An arginine on a loop stood out in the otherwise largely hydrophobic site on the target, lipid A 3-O-deacylase (PagL) from Alteromonadaceae. All structures here were predicted, and every change in binding was computed from them rather than measured.

Target sequence: MWLTRHKFLLVTLSLLIALYHAPVNAFNQMSVDVLKGEGEIAGARIGVAPWSPGDYHLPLLGKVVVTTEFSLTQLEASGAAPDLNGNAVFAITPVLRKPLGRLFSIPTEIEFGIGVGLLENRHFGQKDMGSKFQFEDRLGLRMQLTEGLAVSLRYMHYSNGGITESNPGLDFINVSLIYPL

Starting binder: DEEEEAREERREAKKVFDELMGDGRNDELDRRFDEAFDAALEYRRLYKKVDDDDLESILKAMAAYVSAAQLLFPLTMGVFLHQLKRAAERRR

Co-folded model of the target and the binder:
């Protein structure tokens, strides 16, 4: 367990270094988020999309954009025991965005993603998440407020996909400030 | 035994893929199909081995998921677009 924790740090650091040396064009976007879950659960998240999104044109749907987000989230469960009141999540999420035109004269997209995440702790708050491996689902709206700032409101869900018998899941509302390049 | 199961799964998936692509099939799509199927098998193998006390097992499964997802997305779009083209051509 102690050696496993050091391996976690080394592998995570190696992945972050690899992201730092990724495409010459630097990061495509950065984001900071606040999360509010049921009860006394809240969190903060930072995210990066390290490379340019892929553009696709579908005959019935039109333009669709796919990007990959790497994120680090700190969750807090107020009122839980000290060893259960915090949890960190590292996630990698492919995100599909579909332009919808304008809402209140603001360019708007729907966002959908199913990614994967690593929990620091399997137990958090009143829940046994069943595994440190989790799927990270998101569905939301993104509005481009200015050329350099977008905001998103999302529903987010973590679950292990049934890898273990315990799979209660975590649900959040997420508000994100997004800085596209 | 698991290898034989995987070979049968590949044959059945390829049969469906070829049927949906029909005359849109080519050597590049065949290669991409095999790559995507290999990635999906690797993800499945690693996912079954996830162990909370083995951080490496979790990180490997996460990496395999991302790799498989990146290969599968273009293929599913290719099939969908081809089916729409065939439907339009059938209309006369």
């Amino acid at each position: 367990m102690w050696l496993t924790r050091h391996k976690f740090l080394l592998v995570t650091l190696s992945l972050l270094i690899a992201l730092y040396h990724a495409p010459v064009n630097a990061f495509n976007q950065m984001s900071v988020d606040v999360l509010k879950g049921e009860g006394e659960i809240a969190g903060a998240r930072i995210g990066v999309a390290p490379w340019s999104p892929g553009d696709y044109h579908l005959p019935l749907l039109g333009k669709v954009v796919v990007t990959t987000e790497f994120s680090l989230t700190q969750l807090e469960a107020s009122g839980a025991a000290p060893d259960l009141n915090g949890n960190a999540v590292f996630a990698i999420t492919p995100v599909l965005r579909k332009p919808l035109g304008r809402l209140f004269s603001i360019p708007t997209e729907i966002e959908f993603g199913i990614g994967v995440g690593l929990l620091e702790n399997r137990h958090f708050g009143q829940k046994d998440m069943g595994s440190k491996f989790q799927f990270e689902d998101r569905l939301g709206l993104r509005m481009q407020l200015t050329e350099g700032l977008a905001v998103s409101l999302r529903y987010m869900h973590y679950s292990n996909g049934g890898i273990t018998e315990s799979n209660p899941g975590l649900d959040f509302i997420n508000v994100s400030l997004i800085y596209p390049l | 035994d698991e290898e034989e199961e995987a070979r049968e799964e590949r044959r059945e998936a390829k049969k469906v893929f070829d049927e949906l692509m029909g005359d849109g099939r080519n050597d590049e799509l065949d290669r991409r199909f095999d790559e995507a199927f290999d990635a999906a098998l690797e993800y499945r193998r690693l996912y079954k081995k996830v162990d909370d006390d083995d951080l490496e097992s979790i990180l490997k499964a996460m990496a395999a998921y991302v790799s498989a997802a990146q290969l599968l997305f273009p293929l599913t779009m290719g099939v969908f677009l081809h089916q729409l083209k065939r439907a339009a051509e059938r209309r006369r």

The 92-residue minibinder laid its third helix across the target's strands, with its Met62 against the target's Phe90, Val116, Leu118 and Phe133. In the preceding binder loop, Asp52 formed a salt bridge with the target's Arg122. Each mutant carried substitutions in the binder and was compared with the parent, the best design up to that point.

## Mutant 1

Changing aspartate 52 to tyrosine and aspartate 53 to threonine lowered computed binding. Asp52 had bonded to the target's Arg122, Ser131 and Lys132 backbone, while Asp53 had no consistent partner. The mutant could not be placed reliably, so the lost salt bridge was only a plausible cause.

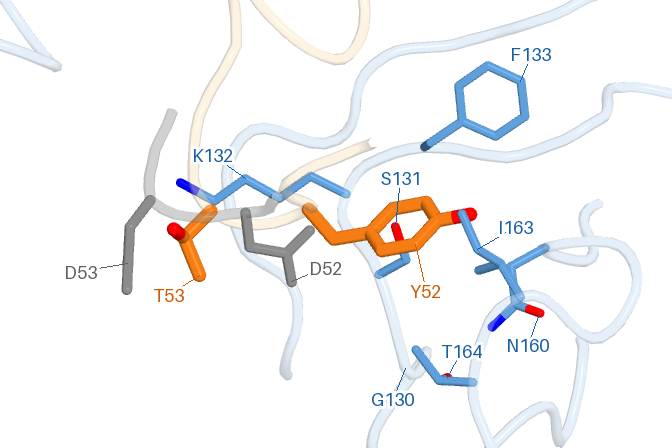
Aspartate 52 to tyrosine and aspartate 53 to threonine on the parent's pose, with old side chains gray, new ones orange, and target residues, including Ser131 and Lys132, blue. Only one of the repeated predictions is pictured each time, with dashes for its possible hydrogen bonds; the discussion ignores those that don't recur across predictions.

## Mutant 2

With aspartate 52 to glutamate and leucine 55 to aspartate, the binder scored below the parent. Leu55 had rested against the target's Phe8 and Leu118, probably poor company for a carboxylate, though no dependable structure emerged to show it.

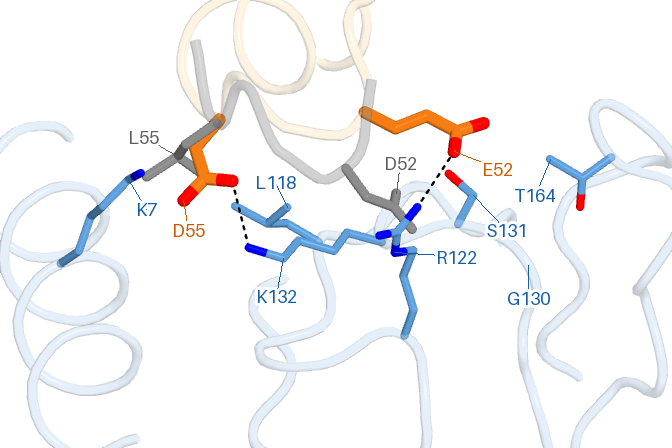
Aspartate 52 to glutamate and leucine 55 to aspartate, near the target's Leu118 and Arg122.

## Mutant 3

The mutant combining aspartate 52 to lysine and isoleucine 58 to methionine was predicted to bind worse. Its placement was uncertain. Lysine may have repelled the target's Arg122, and flexible methionine may have loosened Ile58's former fit against the target's Leu118 and Phe133.

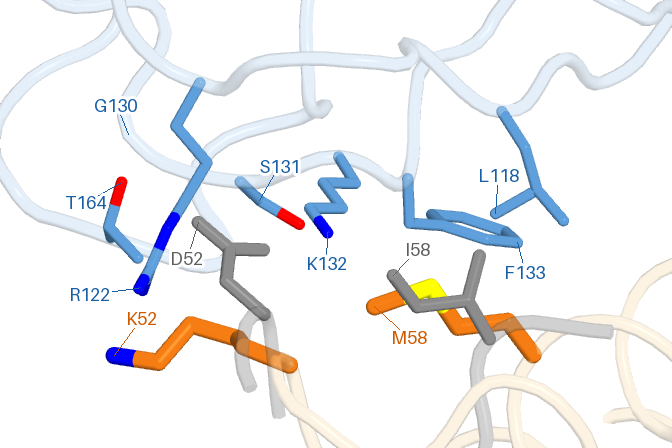
Aspartate 52 to lysine and isoleucine 58 to methionine, near the target's Arg122 and Phe133.

## Mutant 4

Computed binding went up with threonine 76 to leucine and phenylalanine 80 to tyrosine, and this mutant became the parent. Neither position touched the target consistently, before or after. Elsewhere, the binder's Leu20, Gln70 and Phe73 reached the target's Pro59, Trp51 and Phe112 respectively, while its Met77 left the target's Leu58. The benefit seemed indirect, perhaps because leucine favors a helix more than threonine does.

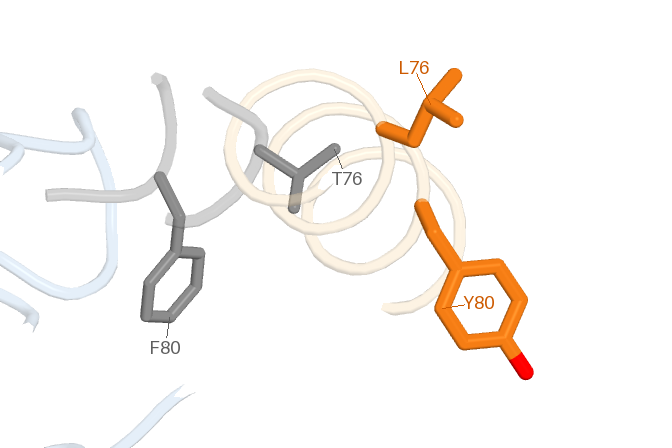
Threonine 76 to leucine and phenylalanine 80 to tyrosine on the new pose, with no target residue close enough to draw.

## Mutant 5

Phenylalanine 73 to leucine, histidine 82 to isoleucine and lysine 85 to tryptophan together scored above the parent and were carried forward. Leu73 kept the target's Pro94, Leu96 and Phe112, trading Gly113 and Ile114 for Val95. Positions 82 and 85 still had no regular partner, but the binder's Tyr80 now met the target's Phe112. No single substitution could be credited.

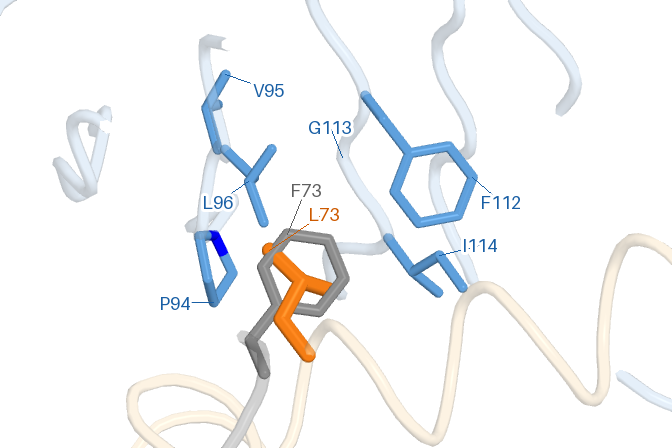
Phenylalanine 73 to leucine, among the target's Pro94, Leu96 and Phe112.

## Mutant 6

After tyrosine 47 to glutamate, valine 50 to alanine and leucine 73 to methionine, computed binding went down sharply. Tyr47 and Val50 had both covered the target's Ile163, and Leu73 had sat by the target's Leu96. A charge and a shorter side chain probably stripped that cover, although the complex was too uncertain to tell.

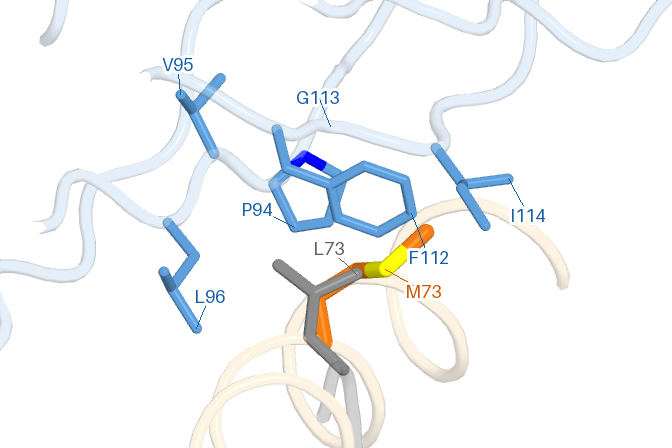
Leucine 73 to methionine on the parent's pose, near the target's Leu96 and Phe112.

## Mutant 7

A binder with leucine 20 to alanine and proline 74 to glycine was predicted to bind far worse. Pro74 had leaned on the target's Leu96, whereas Leu20 had no lasting contact in this parent. No reliable arrangement was found; the smaller residues may have loosened the binder's own fold.

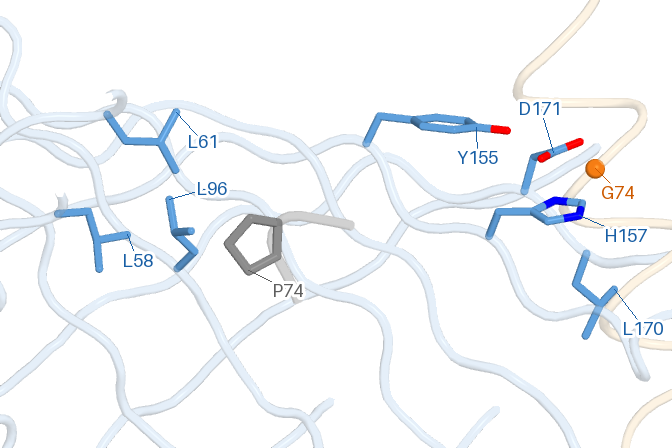
Proline 74 to glycine on the parent's pose, near the target's Leu58 and Leu96.

## Mutant 8

Tyrosine 43 to phenylalanine and methionine 77 to aspartate raised computed binding, and both were kept. The binder shifted on the target. Met77 had touched the target's Phe112; Asp77 instead lay against the target's Tyr56 and hydrogen-bonded to its His57 backbone, a suitable partner for a carboxylate.

Phe43, lacking the hydroxyl, kept the target's Phe133 and added Phe135. The binder's Tyr47 also reached that ring and bonded to the target's Gly161 backbone. Either substitution could have driven the gain.

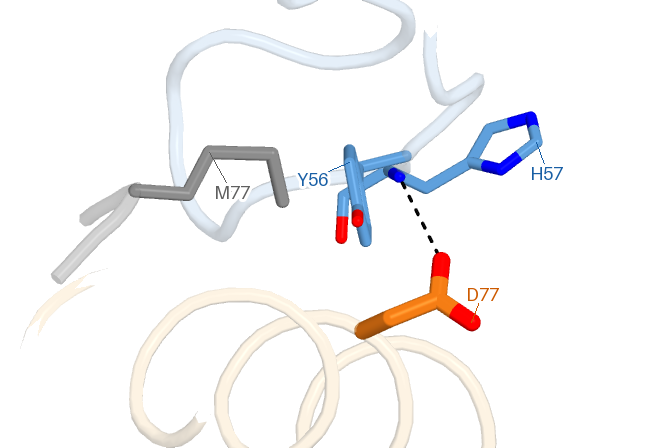
Methionine 77 to aspartate on the new pose, beside the target's Tyr56 and His57.

## Mutant 9

Returning leucine 73 to phenylalanine and tryptophan 85 to lysine gave a mutant that scored above the parent and replaced it. Since the shift, position 73 had faced the target's Tyr56 and Val66, and the larger ring added the target's Leu58. Position 85 remained without a partner. The preferred size at 73 may therefore have depended on the surface it faced, though its effect was not isolated.

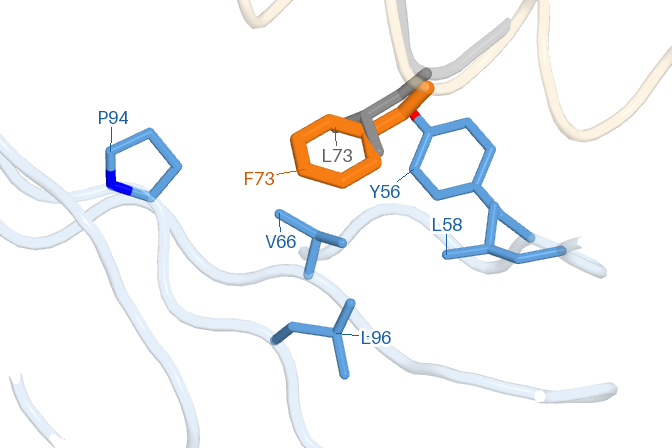
Leucine 73 to phenylalanine, among the target's Tyr56, Leu58 and Val66.

## Mutant 10

Aspartate 52 to methionine, proline 74 to arginine and leucine 76 to isoleucine sent computed binding steeply down. The original residues had engaged the target's Arg122, Tyr56 and Leu58 respectively. Methionine could not form the salt bridge, but without a trustworthy structure the damage could not be apportioned.

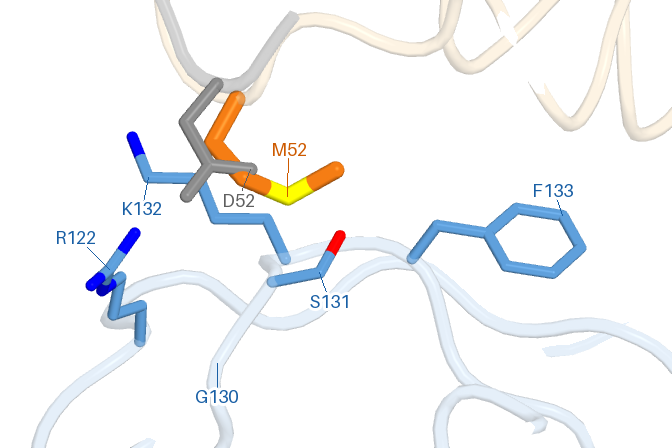
Aspartate 52 to methionine on the parent's pose, near the target's Arg122 and Lys132.

## Mutant 11

The pairing of leucine 59 to isoleucine with glutamine 83 to phenylalanine scored far below the parent. Position 59 moved from the target's Leu15 to its Val11, and position 83 lost a glancing contact with the target's Pro59. These small differences did not explain so large a drop.

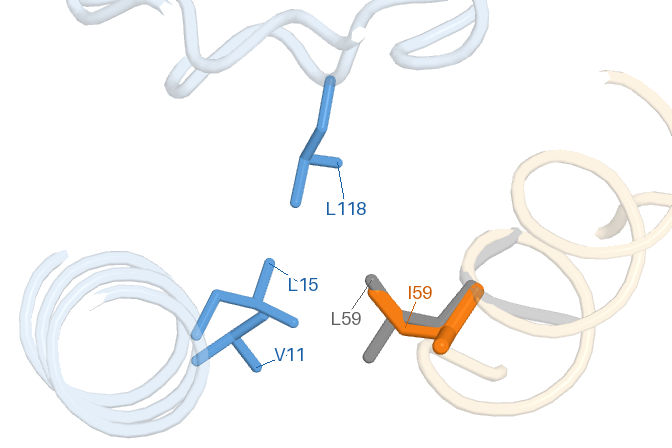
Leucine 59 to isoleucine, near the target's Val11 and Leu15.

## Mutant 12

With aspartate 52 to glutamate and phenylalanine 73 to isoleucine, the design was predicted to bind worse. Glu52 kept the salt bridge to the target's Arg122 but lost its Ser131 and Lys132, including the backbone hydrogen bond, suggesting that length mattered as well as charge. The binder's Ile73 and Leu76 also failed to reach the target's Leu58.

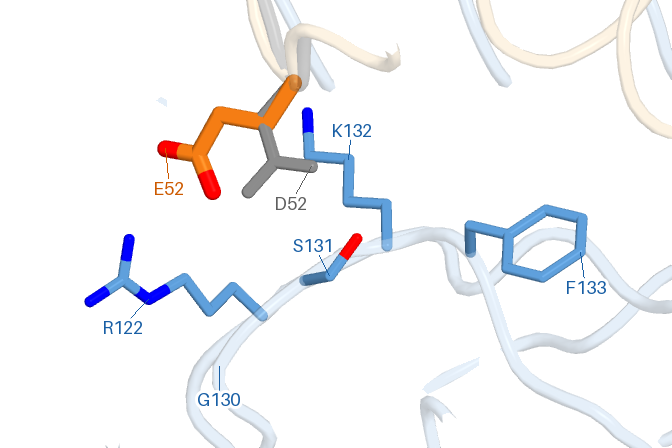
Aspartate 52 to glutamate, beside the target's Arg122, Ser131 and Lys132.

## Mutant 13

Valine 50 to leucine and isoleucine 58 to threonine left computed binding about level, and the parent stayed. Both positions still touched the target's Phe133, and Thr58 kept the target's Leu118 while losing Lys132. The binder's Tyr47 lost its bond to the target's Gly161. The surviving packing apparently sufficed.

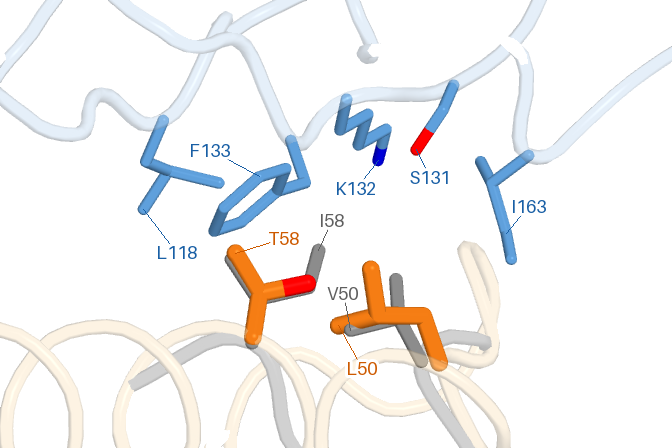
Valine 50 to leucine and isoleucine 58 to threonine, near the target's Leu118 and Phe133.

## Mutant 14

Changing aspartate 52 to glutamate and aspartate 77 to glutamate put the score far below the parent's. Glu52 retained only the salt bridge to the target's Arg122, and the binder's Val66 left the target's Trp51. Glu77 preserved the contacts with the target's Tyr56 and His57, so the size of the loss was only partly explained.

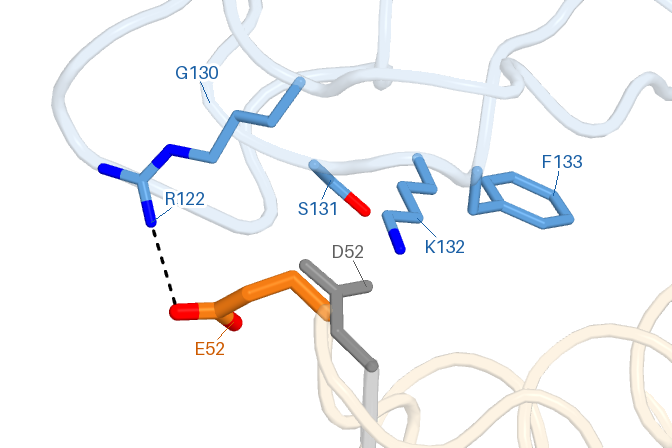
Aspartate 52 to glutamate, near the target's Arg122 and Lys132.

## Mutant 15

Computed binding fell markedly with aspartate 52 to alanine and aspartate 77 to glycine. Ala52 touched only the target's Ser131, and Gly77 merely grazed target leucines. The binder shifted, drawing its Phe43 and Val50 off the target's Phe133. The aspartates' polar bonds had probably held it in register.

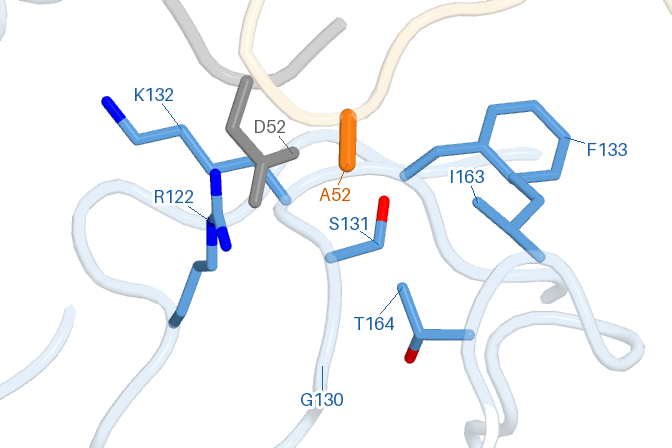
Aspartate 52 to alanine, near the target's Arg122 and Ser131.

## Mutant 16

Alanine 69 to leucine with leucine 76 to methionine scored about the same as the parent and was not kept. Ala69 had only brushed the target's Pro94; Leu69 settled against it and Ile114. Met76 added the target's Pro59 to Leu58, but the binder's Tyr80 lost both, so gains and losses may have cancelled.

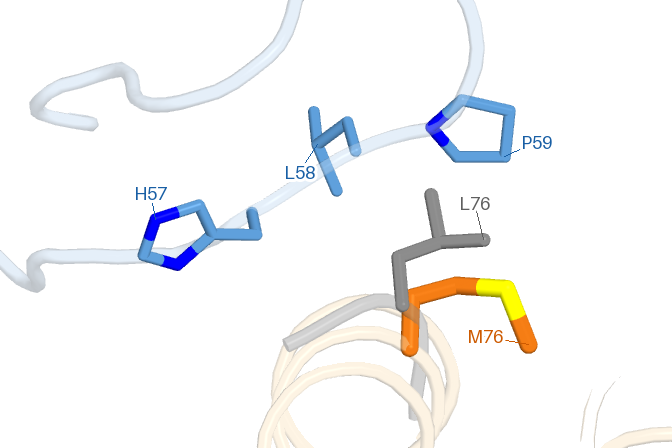
Leucine 76 to methionine, beside the target's His57, Leu58 and Pro59.

## What the predictions favored

Mutant 9 was the best design, predicted to bind far better than the start. It carried tyrosine 43 to phenylalanine, threonine 76 to leucine, methionine 77 to aspartate, phenylalanine 80 to tyrosine and histidine 82 to isoleucine.

Final binder: DEEEEAREERREAKKVFDELMGDGRNDELDRRFDEAFDAALEFRRLYKKVDDDDLESILKAMAAYVSAAQLLFPLLDGVYLIQLKRAAERRR

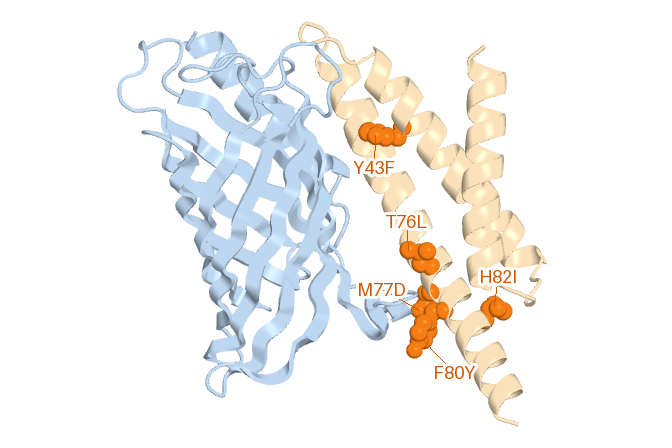
The final complex, with the target pale blue, the binder pale orange and side chains differing from the start as orange spheres.

The predictions favored a hydrophobic face with a short acid near each end, although substitutions always came in groups and single preferences remained inferences. The binder's Asp52 held the target's Arg122 and Lys132 backbone, and its Asp77 held the target's His57 backbone. Its aromatic Phe43 and Tyr47 covered the target's Phe133 and Phe135, while its Met62 and Tyr65, never varied, lay across the central strands. Its bulky Phe73, Leu76 and Tyr80 gathered around the target's Leu58.

Binder positions 50, 58, 69 and 76 tolerated some change, but extra contact alone did not ensure better computed binding. The predictions disfavored every mutant that replaced Asp52, even with glutamate, as well as those that put acids at 47 or 55, removed Pro74 or Asp77, or combined Ile59 with Phe83.